The surface this binder covers is mostly helical, a patch of isoleucine, alanine, proline and phenylalanine with acidic residues and lysines nearby. It belongs to a VRR-NUC domain-containing protein from Bacteroidales, and the binder is a 77-residue minibinder with three helices.

The target sequence: MTFRTSANKCKCGTPALRGKDVCLSCFVKQDEATQRKKPGHEEDDIQEAFFTPARIIFPKLGKLLIAIPNGGKRDKREAARLKKQGVTPGASDILCLVPNDKYNYLCLETKTETGTQSDEQKEFQKQVEAAGGLYLIYRSAAEGIEILKDYLSTSKYK

The starting binder: SKARRKAEAEFAGMQEEARGIFQFKAEGGDMAEYKANARKALEKLTKLVEKNEPVLTRYSQQSAHAFLSFLLEDLAE

Modelled complex:
Amino acid sequence: MTFRTSANKCKCGTPALRGKDVCLSCFVKQDEATQRKKPGHEEDDIQEAFFTPARIIFPKLGKLLIAIPNGGKRDKREAARLKKQGVTPGASDILCLVPNDKYNYLCLETKTETGTQSDEQKEFQKQVEAAGGLYLIYRSAAEGIEILKDYLSTSKYK
Amino acid sequence: SKARRKAEAEFAGMQEEARGIFQFKAEGGDMAEYKANARKALEKLTKLVEKNEPVLTRYSQQSAHAFLSFLLEDLAE
Repeated sequence: MTFRTSANKCKCGTPALRGKDVCLSCFVKQDEATQRKKPGHEEDDIQEAFFTPARIIFPKLGKLLIAIPNGGKRDKREAARLKKQGVTPGASDILCLVPNDKYNYLCLETKTETGTQSDEQKEFQKQVEAAGGLYLIYRSAAEGIEILKDYLSTSKYK
Repeated sequence: SKARRKAEAEFAGMQEEARGIFQFKAEGGDMAEYKANARKALEKLTKLVEKNEPVLTRYSQQSAHAFLSFLLEDLAE
């Protein structure tokens, strides 16, 4: 079976999907926009939605695509204890511990559409970049996957 | 809901089919064979999203969008 188009045209000018008035690209974009407007859109949801396809699409990453559990409710004693154990304010949410032809590793920060970096996150980014890593913010599972695809395109871990 | 659980099961099955396709590619499989199978997966996933969009969890919808976006871009070349 091959990827097929219909005789109808999407408003963008690309041939529409069979039985539709929209092409696949616009269908995906429309669906993505609808997802972002639904109640419960949070960083945790974005990150969960990213990891499942990421591990399937890029199986060579194995254990080298990991999350840093930076958040959660903690009382003062537990927060102080974890800080002494190396929890680092501003550390990115995700580490991709494989190099490409340009960078030694990739750090990904998950943000909602309107989210911004804290001062601690900006300082972490600065130190990652000085150490030869790449630091990027992603705001949707699809964007995160696109970043991984591009990053890994010059890696033996693709 | 019963409809949601059924839709989630269909997406889980599609994810397992996708796993085989990407594993084949990662193991150095024939690129034409990979692309043919990936095109079939793209078509199936598109239909699954269209059929089930109103009842999917946010997790499944966002994961499916990421798969669709990747496949569309990867197969464009």

All structures and outcomes here are computed predictions, with no experimental confirmation. Each variant was made by mutating the best design so far and was then compared with it.

The A18T variant was predicted to bind about as well as the starting design. Alanine at this spot on the binder's first helix only grazed the target's I56, and threonine did the same. The slightly larger, more polar side chain found nothing new to touch, and the mutation was not kept.

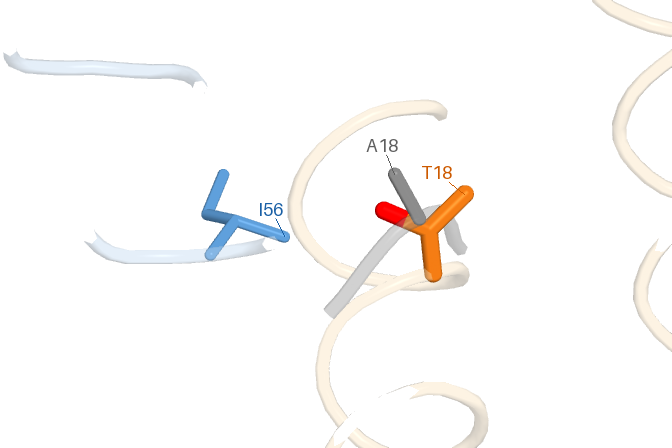
A18T beside the target's I56, with the old side chain in gray, the new one in orange and the target in blue. Only one of the repeated predictions is pictured each time, with dashes for its possible hydrogen bonds; only those that persist from model to model count as bonds in the text.

F22Y/E50M/E53V greatly weakened predicted binding. On the first helix, tyrosine lay against the target's I56 and I57 as phenylalanine had. On the second, two glutamates without steady partners gave way to M50, touching the target's K20, and V53, touching its D31. A hydroxyl may be costly beside two isoleucines, but the loss cannot be assigned to any one of the three mutations.

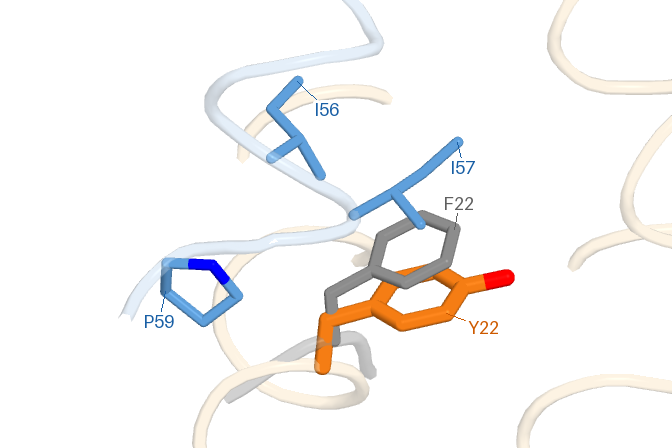
F22Y with the target's I56, I57 and P59.

Had the binder taken on E50Y/A66M/L72Y, the expected result would have been a large loss of binding. A66, on the third helix, sat against the target's P53, A141 and A142. Methionine kept those neighbors and reached I145, while the binder's Q23 settled onto the target's P59. Binder positions 50 and 72 had no stable contact before or after, so crowding at 66 is a plausible cause, though it was not tested alone.

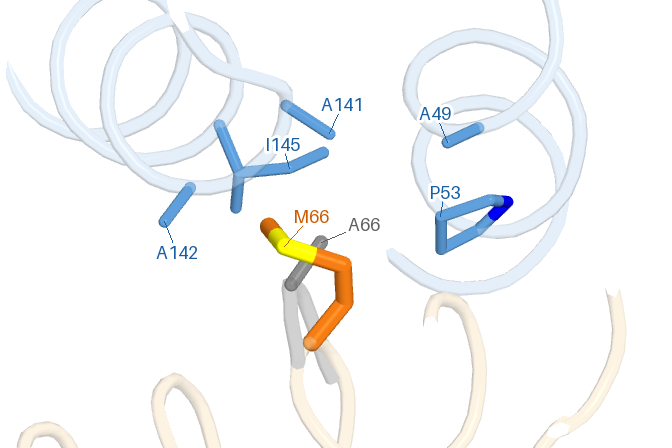
A66M among the target's A49, P53, A141, A142 and I145.

The Q15M/Y59F/D74I variant was much like the starting design in modelled binding and was not carried forward. Methionine took over glutamine's contact with the target's I56. On the third helix, F59 lost tyrosine's hydrogen bond to the target's T52 but still rested against E48, A49 and T52, and I74 skimmed K149 as aspartate had. Elsewhere, the binder's T46 met the target's L24, and its A26 left the target's P59. These changes may each have mattered little, or they may have cancelled out.

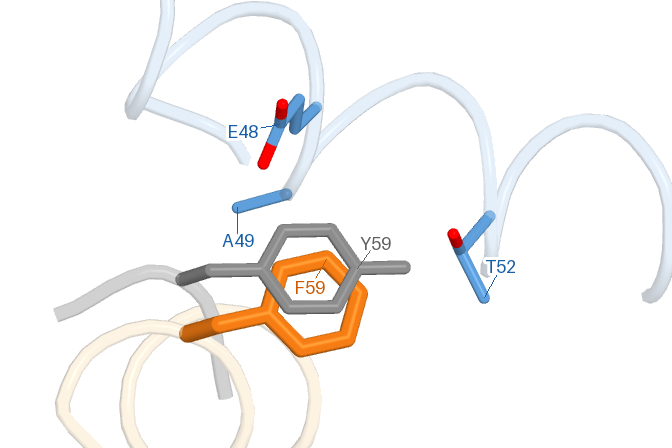
Y59F with the target's E48, A49 and T52.

D74W sharply weakened computed binding. The aspartate had only brushed the target's K149, yet with tryptophan there the binder could not be placed reliably. Trading a small acid for a bulky ring near a lysine could be unfavorable, but there were no dependable new contacts to check that against.

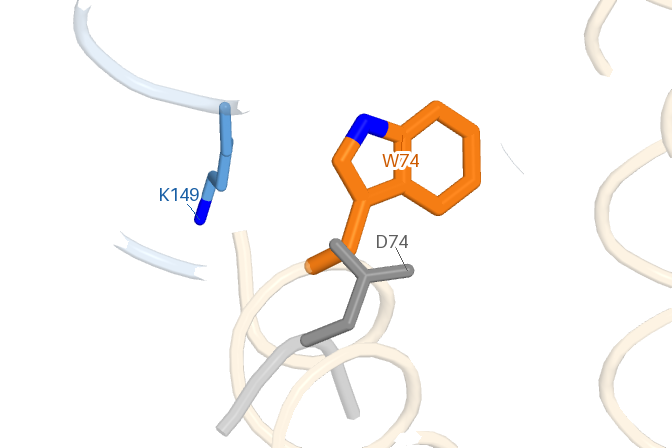
D74W near the target's K149.

With D74Q, the predicted result was a loss of binding. Glutamine stayed in marginal contact with the target's K149, and the binder's Q23, T46 and S63 gained contacts with the target's P59, F3 and P53, respectively. Aspartate's charge may attract the lysine even without close contact. If so, something offset its removal in the earlier variant containing D74I.

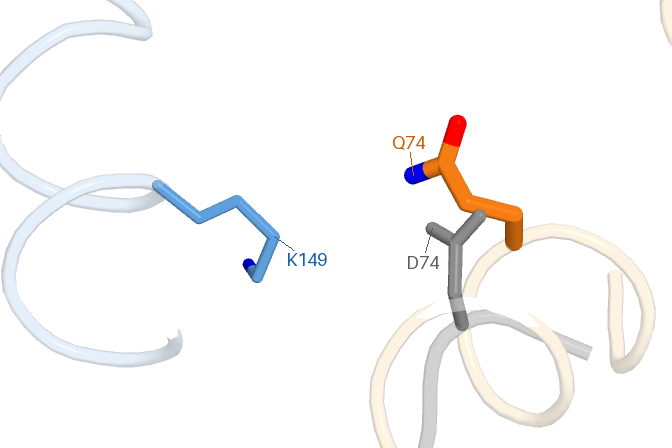
D74Q near the target's K149.

The F22H variant was a far weaker binder than the starting design in the prediction. Phenylalanine had rested on the target's I56 and I57, whereas histidine left the binder's position uncertain. A smaller, more polar ring is probably a poor partner for those greasy side chains.

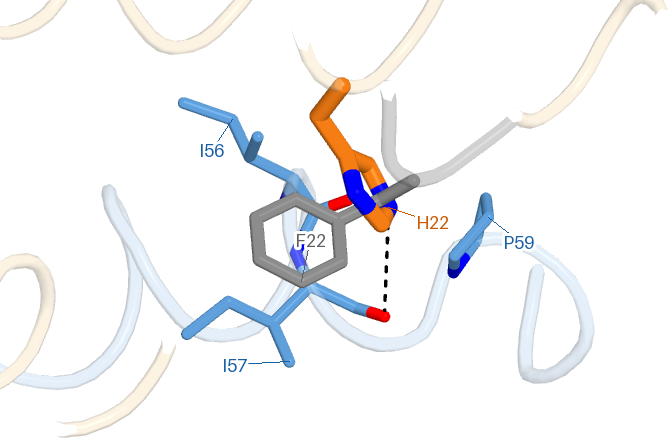
F22H with the target's I56, I57 and P59.

F22I severely weakened modelled binding, again leaving no trustworthy arrangement of the complex. Isoleucine is hydrophobic, so greasiness alone seems insufficient at this position. The target's I56 and I57 may need the reach and flat face of phenylalanine.

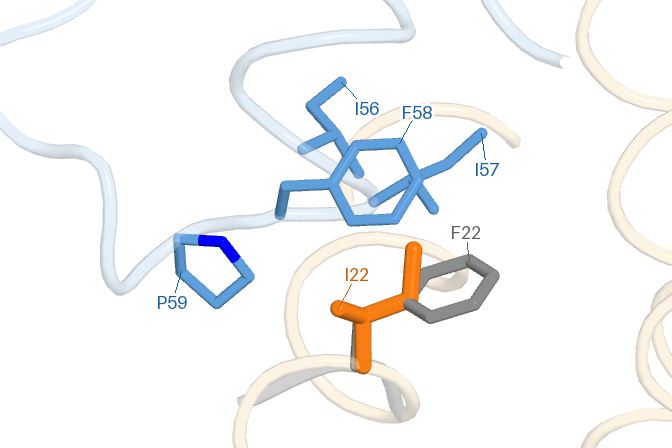
F22I laid onto the earlier design's pose, with the target's I56, I57, F58 and P59.

Had the binder adopted D74M, the expected result would have been a large drop in binding. Methionine, like aspartate, scarcely reached the target's K149, and the binder's A26 lost contact with the target's P59. All three single replacements of D74 had now fared worse, although the contacts do not explain why isoleucine was tolerated alongside other mutations.

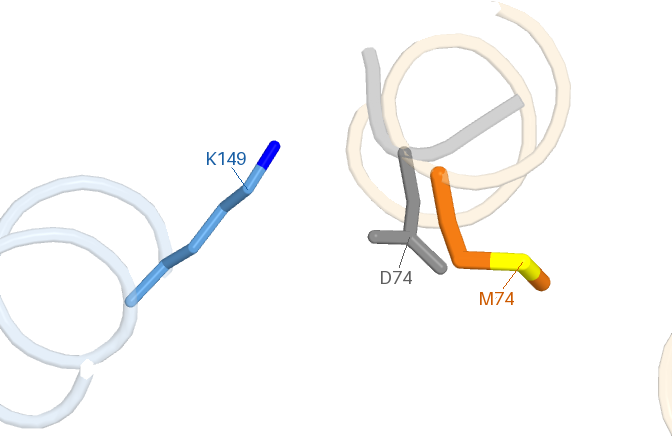
D74M near the target's K149.

The Q23M variant was predicted to be a weaker binder than the starting design. On the first helix, methionine turned a glancing touch on the target's P59 into real packing, and the binder's F22 reached that proline too. These added contacts look favorable and do not account for the loss.

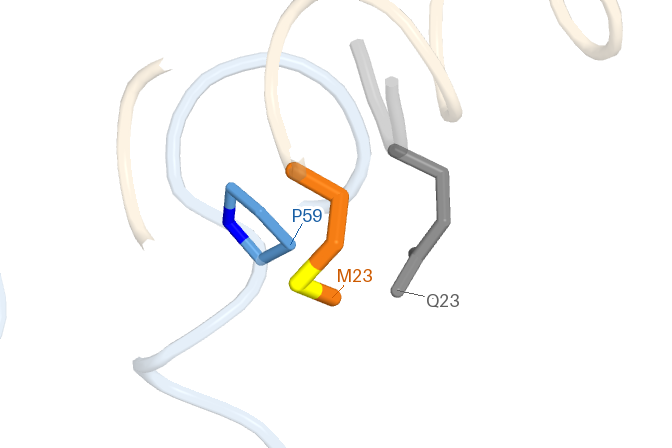
Q23M beside the target's P59.

Q15Y/F22I/R39Y greatly reduced computed binding. Y15 added the target's T52 to the existing contact with I56, but I22 held only I57, and Y39 on the second helix lost arginine's faint touch on the target's M1 and F3. The binder's A26 came away from the target's P59 and K60, and its F70 from F58, although its R58 gained a hydrogen bond to the backbone of the target's G40. F22I had been damaging alone and could be enough to explain this.

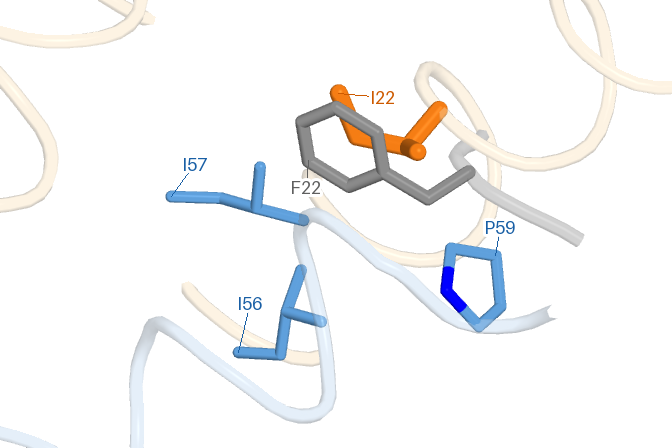
F22I with the target's I56, I57 and P59.

With R58K, the predicted result was essentially no change in binding. Arginine on the third helix had formed a salt bridge with the target's D45, while lysine only brushed Q35 and D45. Either that bridge contributed little or a nearby positive charge was sufficient. The starting design remained the best so far.

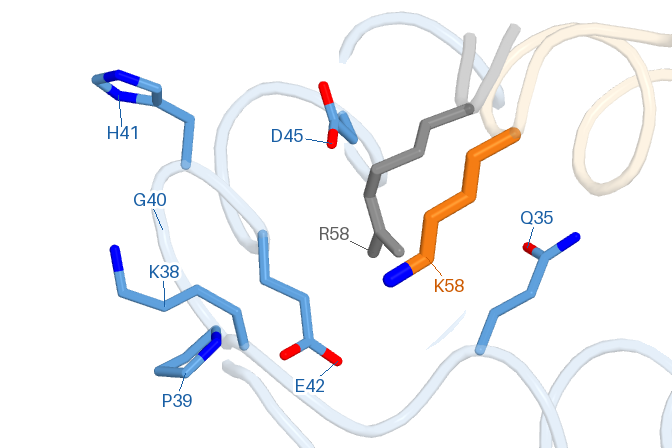
R58K with target residues including Q35, E42 and D45.

The E73S variant was predicted to be a stronger binder than the starting design and became the best design so far. E73, on the third helix, had held its negative charge close to the target's E146. Serine lightly touched the target's K149 instead, and the binder's D74 now packed against that lysine. Relief of repulsion between the two glutamates is the likeliest reason for the gain.

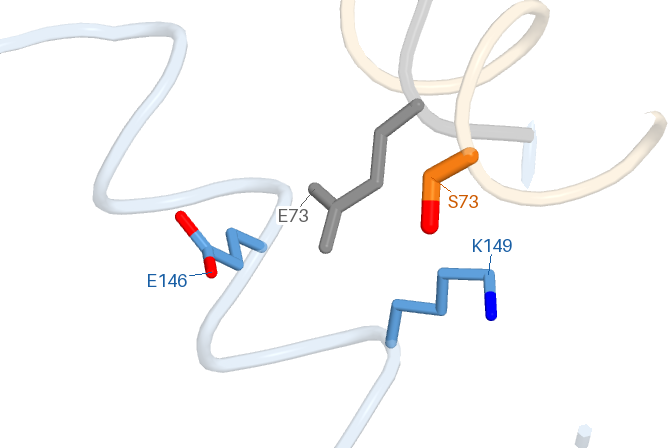
E73S with the target's E146 and K149.

F22I/Q62T/F70Q, added to the E73S design, drastically weakened modelled binding and left the binder without a reliable placement. On the third helix, Q62 had touched the target's A49, and F70 had nestled among I57, F58, I145 and K149. Polar glutamine would seem ill suited to that largely hydrophobic site, but with the harmful F22I present, the cost of the other two mutations is unknown.

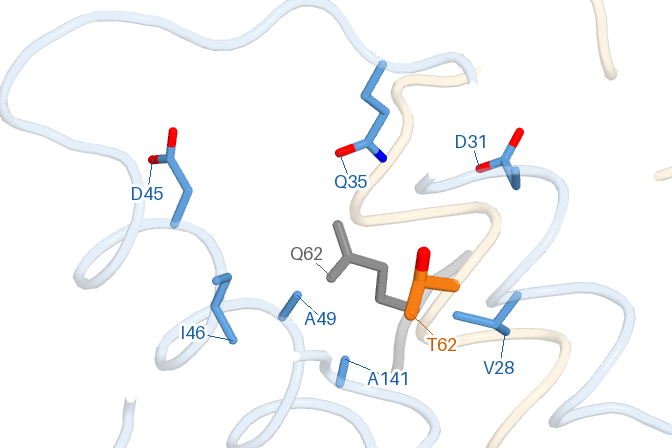
Q62T with target residues including Q35, D45, I46, A49 and A141.

When the binder took on A18L, the result was an improvement in predicted binding, and the leucine joined S73 in the best design so far. Like alanine, it made only slight contact with the target's I56, so the contacts offer no clear explanation. Leucine is more hydrophobic and more at home in a helix than threonine, which might be why it helped where A18T had not.

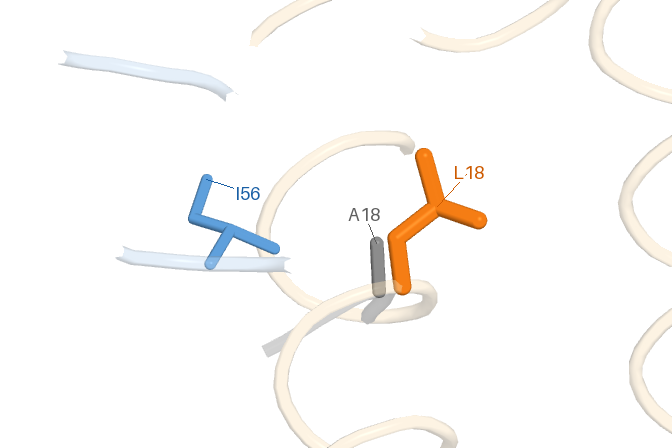
A18L beside the target's I56.

The Q62S variant was about level with the best design so far in computed binding. Glutamine's packing against the target's A49 was replaced by a hydrogen bond from serine to the target's Q35. This looks like an even trade, and Q62 stayed.

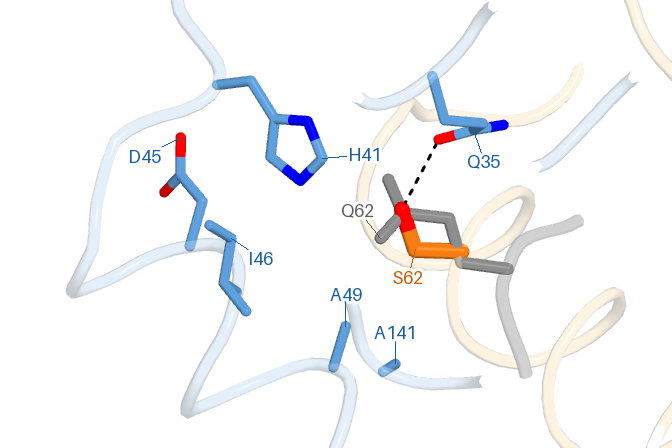
Q62S with target residues including Q35, D45 and A49.

R19Y/Y59V/S63V strengthened predicted binding, and all three mutations were carried forward. On the first helix, tyrosine replaced arginine against the target's I56. On the third, V59 gave up the hydrogen bond to the target's T52 and lay against D45, E48 and A49, while V63 exchanged serine's hydrogen bond to the A49 backbone for packing against A49, T52 and P53. Better nonpolar coverage may have outweighed the lost bonds, though no single mutation can be credited.

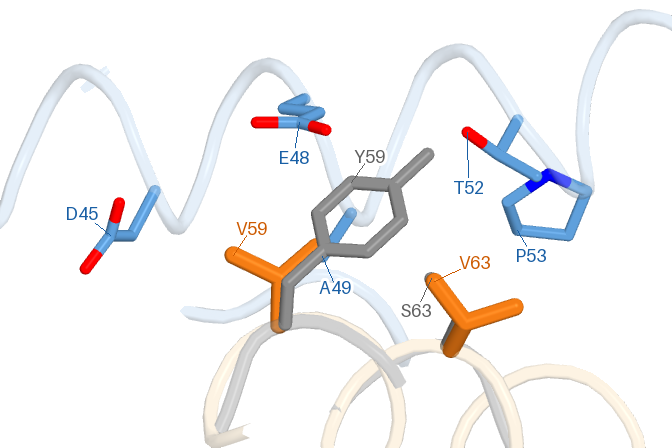
Y59V and S63V, with the old binder laid onto the new pose beside the target's D45, E48, A49, T52 and P53.

Had that design taken on F22W/V63Y/S73E, the expected result would have been a large loss of binding. W22 kept the target's I57 but lost I56, and Y63 added packing and a hydrogen bond with the target's E48. S73 had by now formed a hydrogen bond to the target's K149; glutamate made a salt bridge there but brought back the like charge near E146.

The whole binder also shifted. Its Y19 gained the target's P53 and its Q62 gained I46 and the A141 backbone, while its A26 lost K60 and both V59 and Q62 lost A49. The larger rings may have displaced it, though their effect cannot be separated from that of the charge.

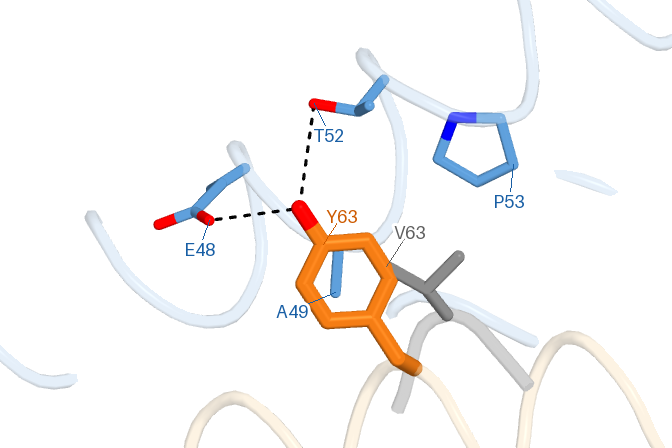
V63Y with the target's E48, A49, T52 and P53.

The best design overall carried A18L/R19Y/Y59V/S63V/E73S. It was predicted to bind far better than the start, with a confidently modelled interface.

Its sequence: SKARRKAEAEFAGMQEELYGIFQFKAEGGDMAEYKANARKALEKLTKLVEKNEPVLTRVSQQVAHAFLSFLLSDLAE

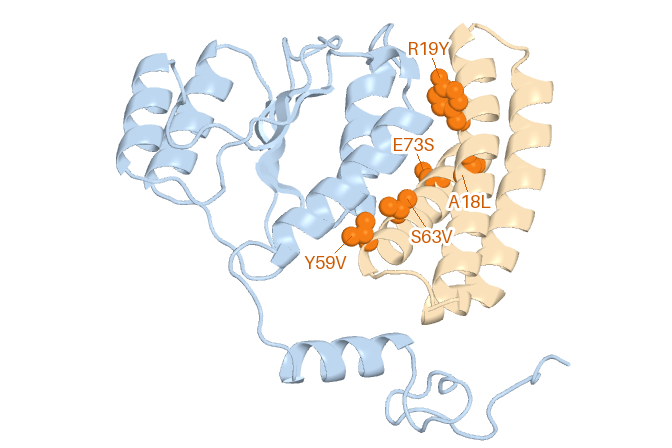
The final complex, with the target in pale blue, the binder in pale orange and the side chains that differ from the start as orange spheres.

Against this target, the predictions favor a binder that covers the nonpolar patch around P53, I56 and I57 with its first and third helices. The clearest preference is for phenylalanine at binder position 22, where histidine and isoleucine each did much worse, as did combinations containing tyrosine or tryptophan. Nearby, leucine is favored at 18, Y19 lies on the target's I56, and A26 meets its P59 and K60. On the third helix, F67 and F70 extend the aromatic cover, while compact V59, V63 and A66 fit closely against the target's helices. Support for Y19 and these third-helix residues comes from contacts or combined mutations, so it is less direct.

Around that core, the predictions favor a small neutral residue at binder position 73, near the target's E146, and keeping aspartate at 74. In the final model S73, D74 and E77 all engaged the target's K149. Either arginine or lysine served at binder position 58, where arginine ended up paired with the target's E32. The things to avoid are an acid facing E146, methionine at binder position 23 and, more tentatively, bulky side chains at 63 and 66, even when they appear to touch more of the target.